# Reshaping an antibody against a DUF3718 domain protein

Our target was a DUF3718 domain-containing protein from Gammaproteobacteria: MKAKNSKLSTTFKSALFSVVAMSAISFSNVTQANDVERLVASLCEAAKSDDRSGMRKKLKSAKLRLRNIYDGIHCGPMGSLLRVATKSGSIEAATFIATKIGKKNLAAAESDGKTIVQYTEELVAAGDSSKQAFVDLYNSKL

Our starting binder was this antibody Fv: VH: QVQLVQSGAEVKKPGASVKVSCKASGYKDGFYFLHWVRQAPGQGLEWMGYIFLGSDITKYNEKFRGKATMTSDTSASTAYMELSSLRSDDTAVYYCARIDDDPPYFHYWGQGTTVTVSS VL: DIVMTQSPSTLSASVGDRVTITCKASQDIGDELAWYQQKPGKAPKLLISDADTLESGVPSRFSGSGSGTEFTLTISSLQPDDFATYFCQQSDSTLITFGQGTKLEIK

HC and LC mark the antibody's heavy and light chains, each numbered sequentially, and residues without either label belong to the target. Nothing here was measured: every structure and every effect on binding came from computation.

Picture a helical site with two sides. On one, basic Arg52, Arg56, Lys57 and Lys60 faced acidic antibody residues, mostly from the light chain. On the other, Ile91, Glu92, Thr95 and Ala133 lay against heavy-chain aromatic rings. Each variant was built on the best design so far and compared with it.

## 1. HC D102Q/HC P104E/LC T94N

Let's begin in CDR-H3, where HC Asp102 formed a salt bridge with Arg52 and rested against Phe96. HC Pro104 grazed Arg52, while LC Thr94, in CDR-L3, had no steady partner.

These replacements were predicted to weaken binding greatly, and no reliable pose emerged. Glutamine cannot form a salt bridge, and losing proline may have loosened the loop, but the effects could not be separated.

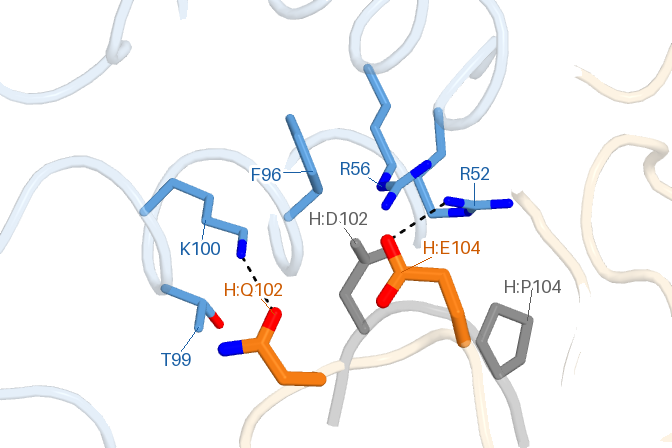
HC D102Q/HC P104E near Arg52, Arg56 and Phe96, with old side chains gray, new ones orange and target residues blue. Only one of the repeated predictions is pictured each time, with dashes for its possible hydrogen bonds; the text goes by what most predictions agree on, which may be fewer bonds.

## 2. HC F31S/LC T94S

Next, two residues became serine. HC Phe31, in CDR-H1, had leaned on Asp136, and LC Thr94 had made no lasting contact.

This pair was predicted to strengthen binding, and both replacements were carried forward. Neither serine engaged the target, so new contacts did not explain the gain. Perhaps a greasy ring had been a poor neighbor for a carboxylate that prefers water.

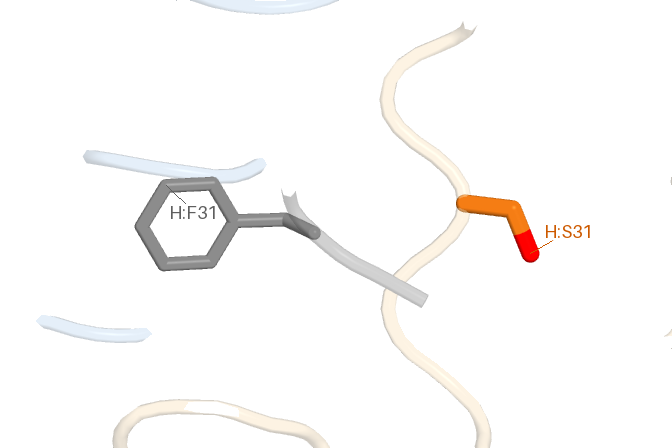
HC F31S, with the old binder laid onto the new pose and no target residue close enough to draw.

## 3. HC Y50L/LC E32S/LC D92E

HC Tyr50, in CDR-H2, had hydrogen-bonded to Glu92. LC Glu32, in CDR-L1, had paired with both Arg52 and Arg56. LC Asp92, in CDR-L3, had a salt bridge to Lys57 and a backbone hydrogen bond to Ser53.

Binding was predicted to weaken sharply, and the antibody could not be placed with confidence. Leucine lacks tyrosine's hydroxyl and serine lacks glutamate's charge, so both sides of the site probably lost a partner.

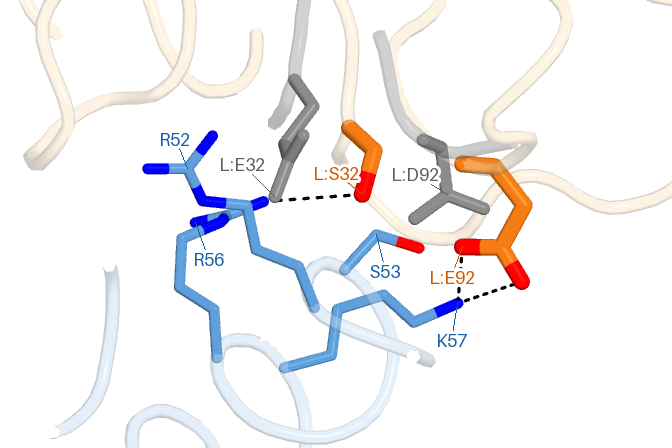
LC E32S/LC D92E beside Arg52, Ser53, Arg56 and Lys57.

## 4. HC F52P/LC S93R

Now consider HC Phe52, whose ring lay against Ile91 and Ala133 from CDR-H2. In CDR-L3, LC Ser93 only brushed Ser53.

Proline and arginine here were predicted to weaken binding severely, leaving the pose uncertain. Proline may have removed hydrophobic cover and distorted the loop, while arginine brought positive charge toward an already basic patch.

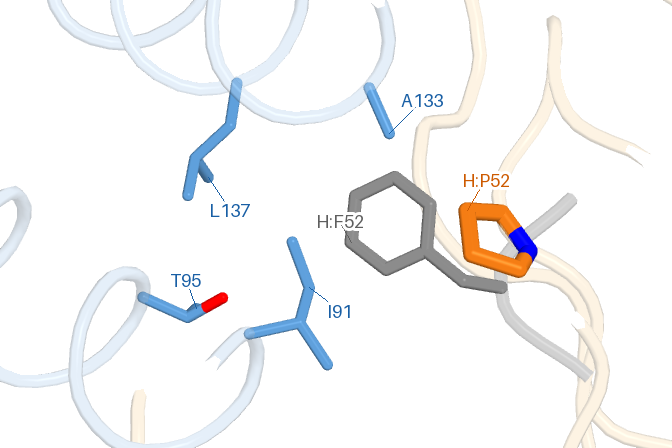
HC F52P with Ile91, Thr95, Ala133 and Leu137.

## 5. HC I57W/HC P103K

Both side chains grew in this variant. HC Ile57, in CDR-H2, had touched Ile91, and HC Pro103, in CDR-H3, had sat against Arg56.

The change was predicted to weaken binding. Tryptophan reached Gly89, Ile91, Ala133 and Phe134, while lysine found no steady partner. HC Phe52 traded Ile91 for Leu137, HC Asp102 gained Thr99 and Lys100, and Glu92 lost both its packing with HC Phe33 and its salt bridge with HC Lys59. The added contacts apparently came at the expense of better ones.

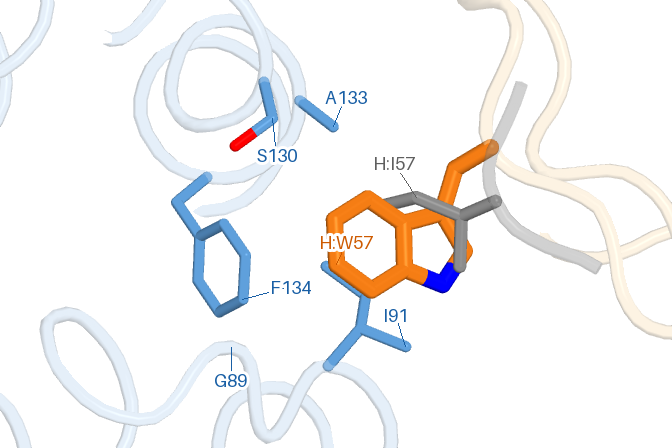
HC I57W among Gly89, Ile91, Ala133 and Phe134.

## 6. HC F33Y/HC D101N

HC Phe33, in CDR-H1, had covered Ile91, Glu92 and Thr95. HC Asp101, in CDR-H3, by now only skimmed Thr99 and Lys141.

Predicted binding stayed about the same, and the variant was set aside. Tyrosine hydrogen-bonded to Thr95 and the Ile91 backbone, while asparagine touched Thr99 and hydrogen-bonded to Lys141. LC Asp28 gained a backbone hydrogen bond to Lys57, but HC Pro103 left Arg56. The new bonds may merely have repaid lost packing and the cost of displacing water.

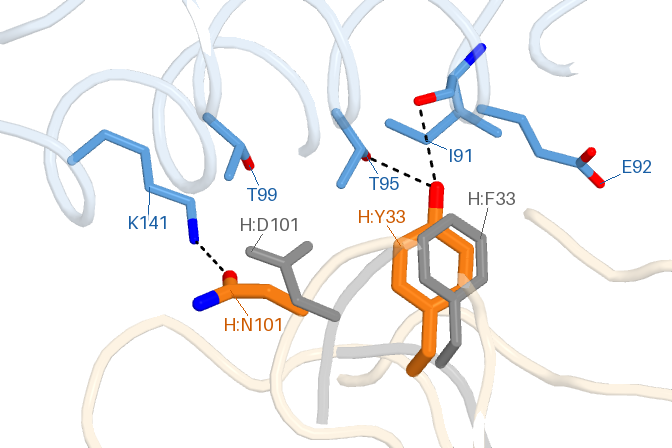
HC F33Y/HC D101N with Ile91, Glu92, Thr95, Thr99 and Lys141.

## 7. HC Y50R/HC D101H/HC P104Y

Here arginine replaced HC Tyr50, the partner of Glu92. HC Asp101 had lightly touched Thr99 and Lys141, and HC Pro104 had just reached Arg52.

The combination was predicted to weaken binding greatly. You might have expected a salt bridge to Glu92, but there was no trustworthy pose to support one. The shape of HC Tyr50 may have mattered, or the bulkier CDR-H3 may have fitted poorly.

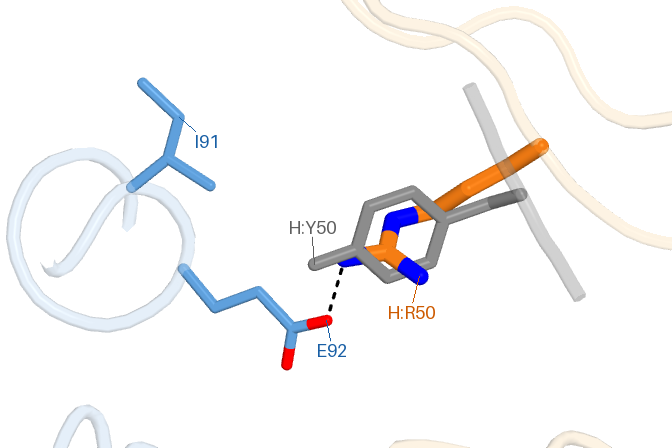
HC Y50R beside Ile91 and Glu92.

## 8. HC F33I/HC D101S

This time isoleucine took the place of HC Phe33 over Ile91, Glu92 and Thr95, and serine replaced the lightly engaged HC Asp101.

Predicted binding weakened steeply, with no dependable structure to inspect. Since tyrosine and asparagine had been tolerated at these same positions, a plausible reading was that this surface needed a flat ring, although serine could have contributed.

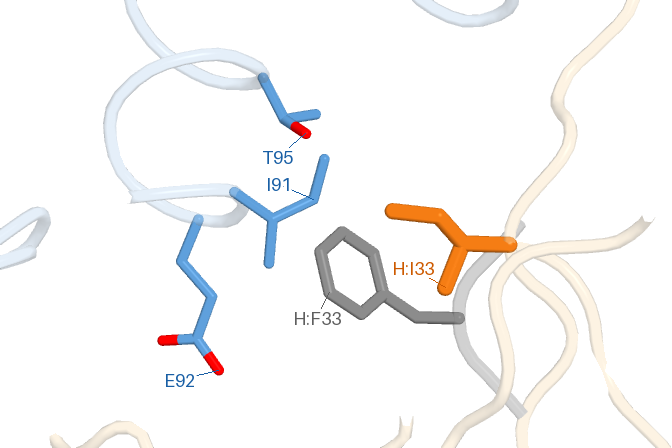
HC F33I with Ile91, Glu92 and Thr95.

## 9. HC Y32N/HC Y50L/HC F52Y

Three aromatics changed together. HC Tyr32, in CDR-H1, had rested on Ser140, HC Tyr50 had held Glu92, and HC Phe52 had covered Ile91 and Ala133.

Together they were predicted to weaken binding drastically, and the complex was left unresolved. Removing two rings probably stripped away too much packing, though no single replacement could take the blame.

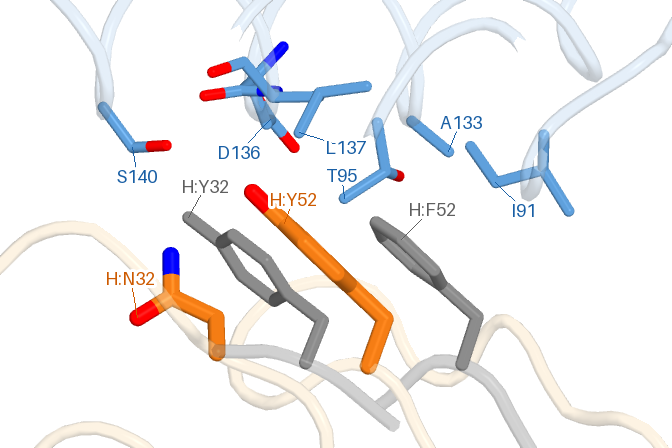
HC Y32N/HC F52Y near Ile91, Ala133, Asp136 and Ser140.

## 10. HC F33Y/HC Y50H/LC E32S

HC Phe33, over Ile91, Glu92 and Thr95, again gained a hydroxyl. Histidine replaced HC Tyr50 beside Glu92, and serine replaced LC Glu32, the partner of Arg52 and Arg56.

The prediction was for greatly weakened binding, without a convincing pose. Because HC F33Y had been tolerated in variant 6, suspicion fell on histidine's shorter reach and the missing light-chain charge.

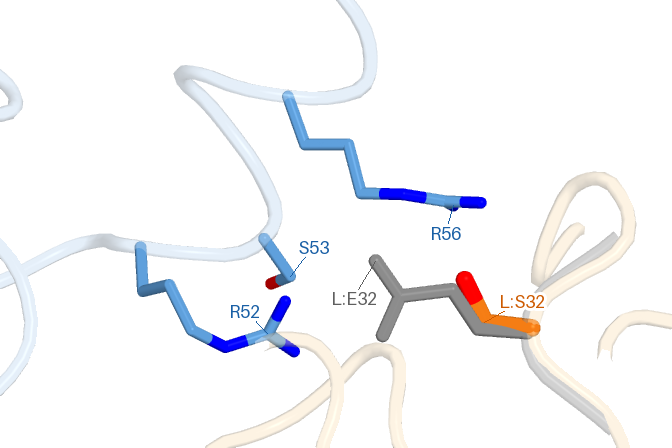
LC E32S near Arg52, Ser53 and Arg56, with the variant laid onto the earlier design's pose.

## 11. HC F33Y/LC E32F/LC D92A

The same replacement of HC Phe33 now accompanied two nonpolar ones. These removed LC Glu32, which had bridged Arg52 and Arg56, and LC Asp92, which had engaged Ser53 and Lys57.

This variant was predicted to weaken binding markedly, and its placement was unreliable. A ring can stack against arginine, but that presumably could not compensate for two lost acids facing a basic helix.

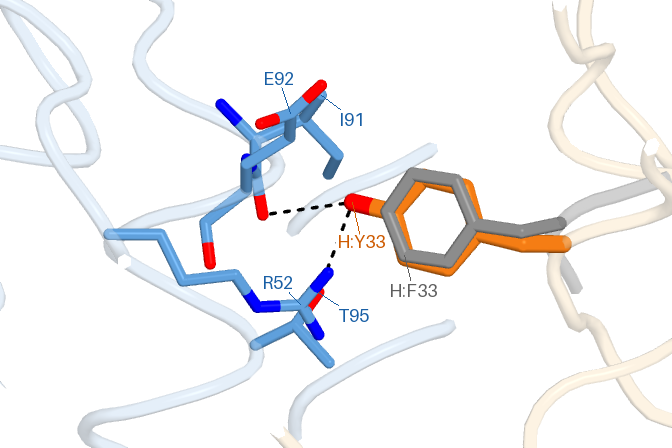
HC F33Y with Arg52, Ile91, Glu92 and Thr95.

## 12. HC F33I/LC D31S/LC S91R

LC Asp31, in CDR-L1, had formed salt bridges with Arg56 and Lys60. LC Ser91, in CDR-L3, had a backbone hydrogen bond to Arg52, and HC Phe33 had spanned Ile91, Glu92 and Thr95.

Binding was predicted to weaken by a wide margin. With no credible pose, we were left with three suspects: a lost ring, a lost acid, and a new positive charge beside Arg52.

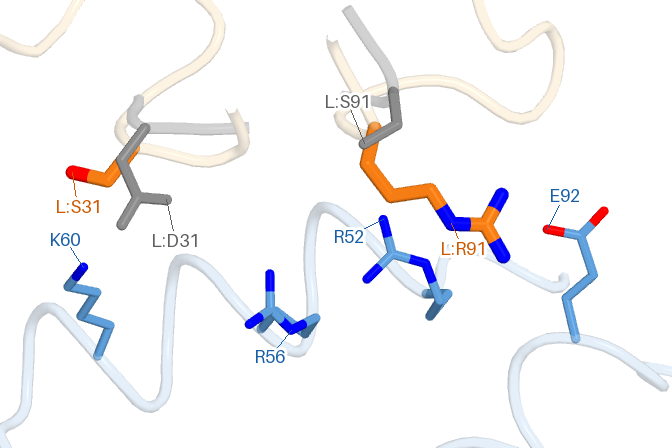
LC D31S/LC S91R near Arg52, Arg56, Lys60 and Glu92.

## 13. HC Y50V/LC D50I

Branched hydrophobic residues replaced HC Tyr50, which had hydrogen-bonded to Glu92, and LC Asp50, which had reached from CDR-L2 to form a salt bridge with Arg56.

These replacements were predicted to weaken binding greatly. Valine made no steady contact, and isoleucine only grazed Arg56. HC Pro104 settled against Arg52, while HC Asp102 lost Phe96. Two well-matched polar interactions had gone with little in return, which likely explained the decline.

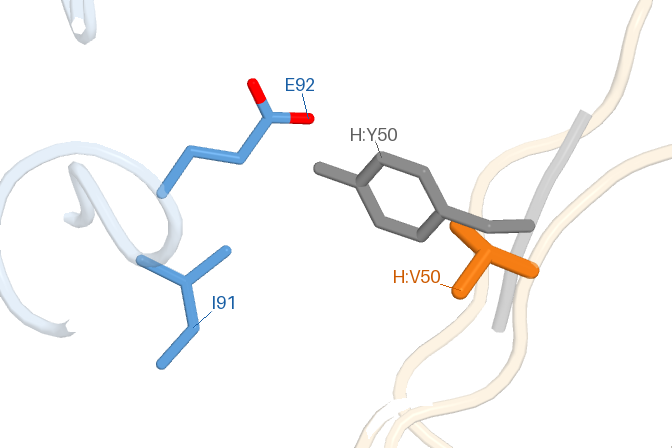
HC Y50V with Ile91 and Glu92.

## 14. HC F52L/LC E32F

Here one chain gave up a ring and the other acquired one. HC Phe52 had contacted Ile91 and Ala133, and LC Glu32 had paired with Arg52 and Arg56.

The exchange was predicted to weaken binding severely and yielded no clear arrangement. Every variant lacking LC Glu32 had fared badly, suggesting that its charge mattered, although it was never replaced alone.

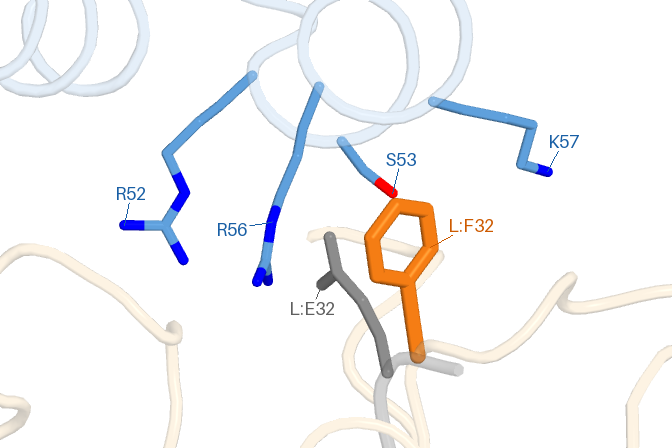
LC E32F beside Arg52, Ser53, Arg56 and Lys57.

## 15. HC D29F/HC F52Y

HC Asp29, in CDR-H1, had no regular contact with the target. HC Phe52, against Ile91 and Ala133, received a hydroxyl.

Binding was predicted to remain essentially unchanged, so neither replacement was kept. The new phenylalanine found no partner, and tyrosine retained Ile91 while exchanging Ala133 for Leu137. Either ring seemed to suit this patch, which pointed toward the other replacements as the trouble in variant 9.

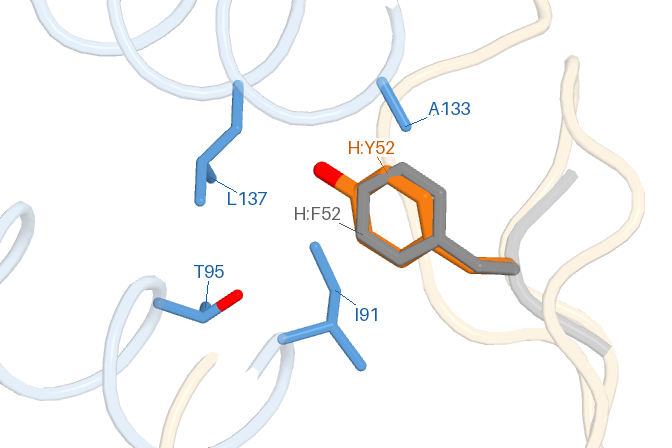
HC F52Y with Ile91, Thr95, Ala133 and Leu137.

## 16. HC G30L/LC G30S/LC D92V

HC Gly30, in CDR-H1, had brushed Ser140, and LC Gly30, in CDR-L1, had no steady partner. LC Asp92 had its salt bridge to Lys57 and backbone hydrogen bond to Ser53.

This set was predicted to strengthen binding, and all three were kept. Valine preserved the backbone bond and nestled against Ser53, while LC Asp28 picked up a salt bridge to Lys57. Serine lightly touched Lys57, and leucine made no lasting contact. LC Asp92 was perhaps dispensable because another acid could take over; its earlier replacements had always coincided with losing LC Glu32. Replacing the glycines may also have steadied the loops.

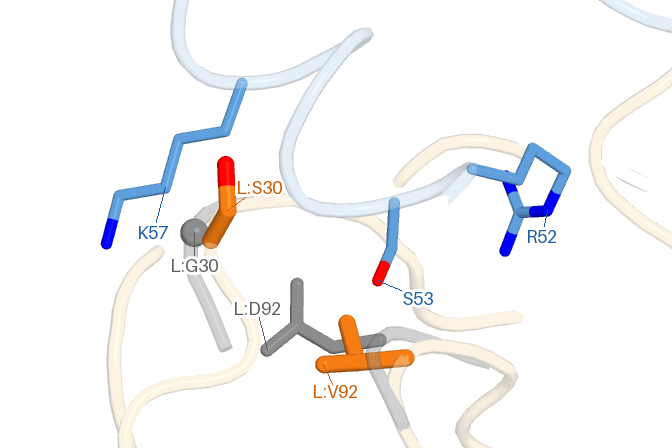
LC G30S/LC D92V near Arg52, Ser53 and Lys57.

## What this target wanted

The best design overall was variant 16, carrying HC G30L/HC F31S/LC G30S/LC D92V/LC T94S, which together were predicted to strengthen binding greatly over the start.

Here is its sequence: VH: QVQLVQSGAEVKKPGASVKVSCKASGYKDLSYFLHWVRQAPGQGLEWMGYIFLGSDITKYNEKFRGKATMTSDTSASTAYMELSSLRSDDTAVYYCARIDDDPPYFHYWGQGTTVTVSS VL: DIVMTQSPSTLSASVGDRVTITCKASQDISDELAWYQQKPGKAPKLLISDADTLESGVPSRFSGSGSGTEFTLTISSLQPDDFATYFCQQSVSSLITFGQGTKLEIK

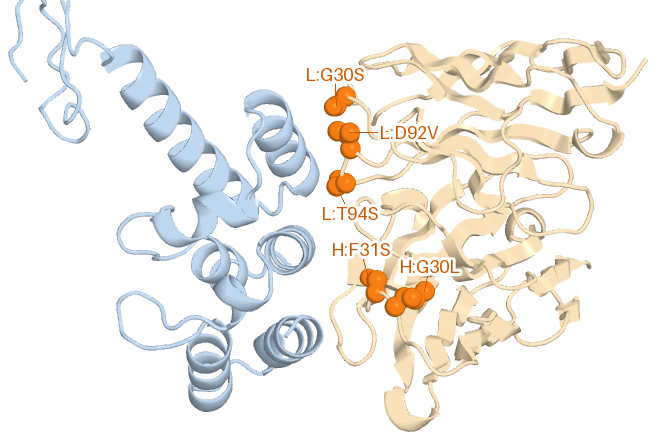
The final complex, with the target pale blue, the binder pale orange and side chains that differ from the start as orange spheres.

So what should you take home? Against the basic helix, the predictions favored acids: HC Asp102 and LC Glu32 for Arg52, LC Asp31, LC Glu32 and LC Asp50 for Arg56, and LC Asp28 for Lys57, with LC Asp31 also reaching Lys60. LC Ser91 and LC Val92 supplied backbone hydrogen bonds, and HC Pro103 rested against Arg56.

Around Ile91 and Glu92, they favored phenylalanine or tyrosine at HC positions 33 and 52, the compact HC Ile57, and HC Tyr50 and HC Lys59 as partners for Glu92.

They disfavored variants that removed those rings, neutralized the acids facing the arginines, or added positive charge near the basic helix, and extra contacts alone promised nothing. Because replacements always came in groups, these assignments remained inferences. The predicted gains came from adjusting the surrounding loop positions while leaving the aromatic cluster and the arginines' partners intact.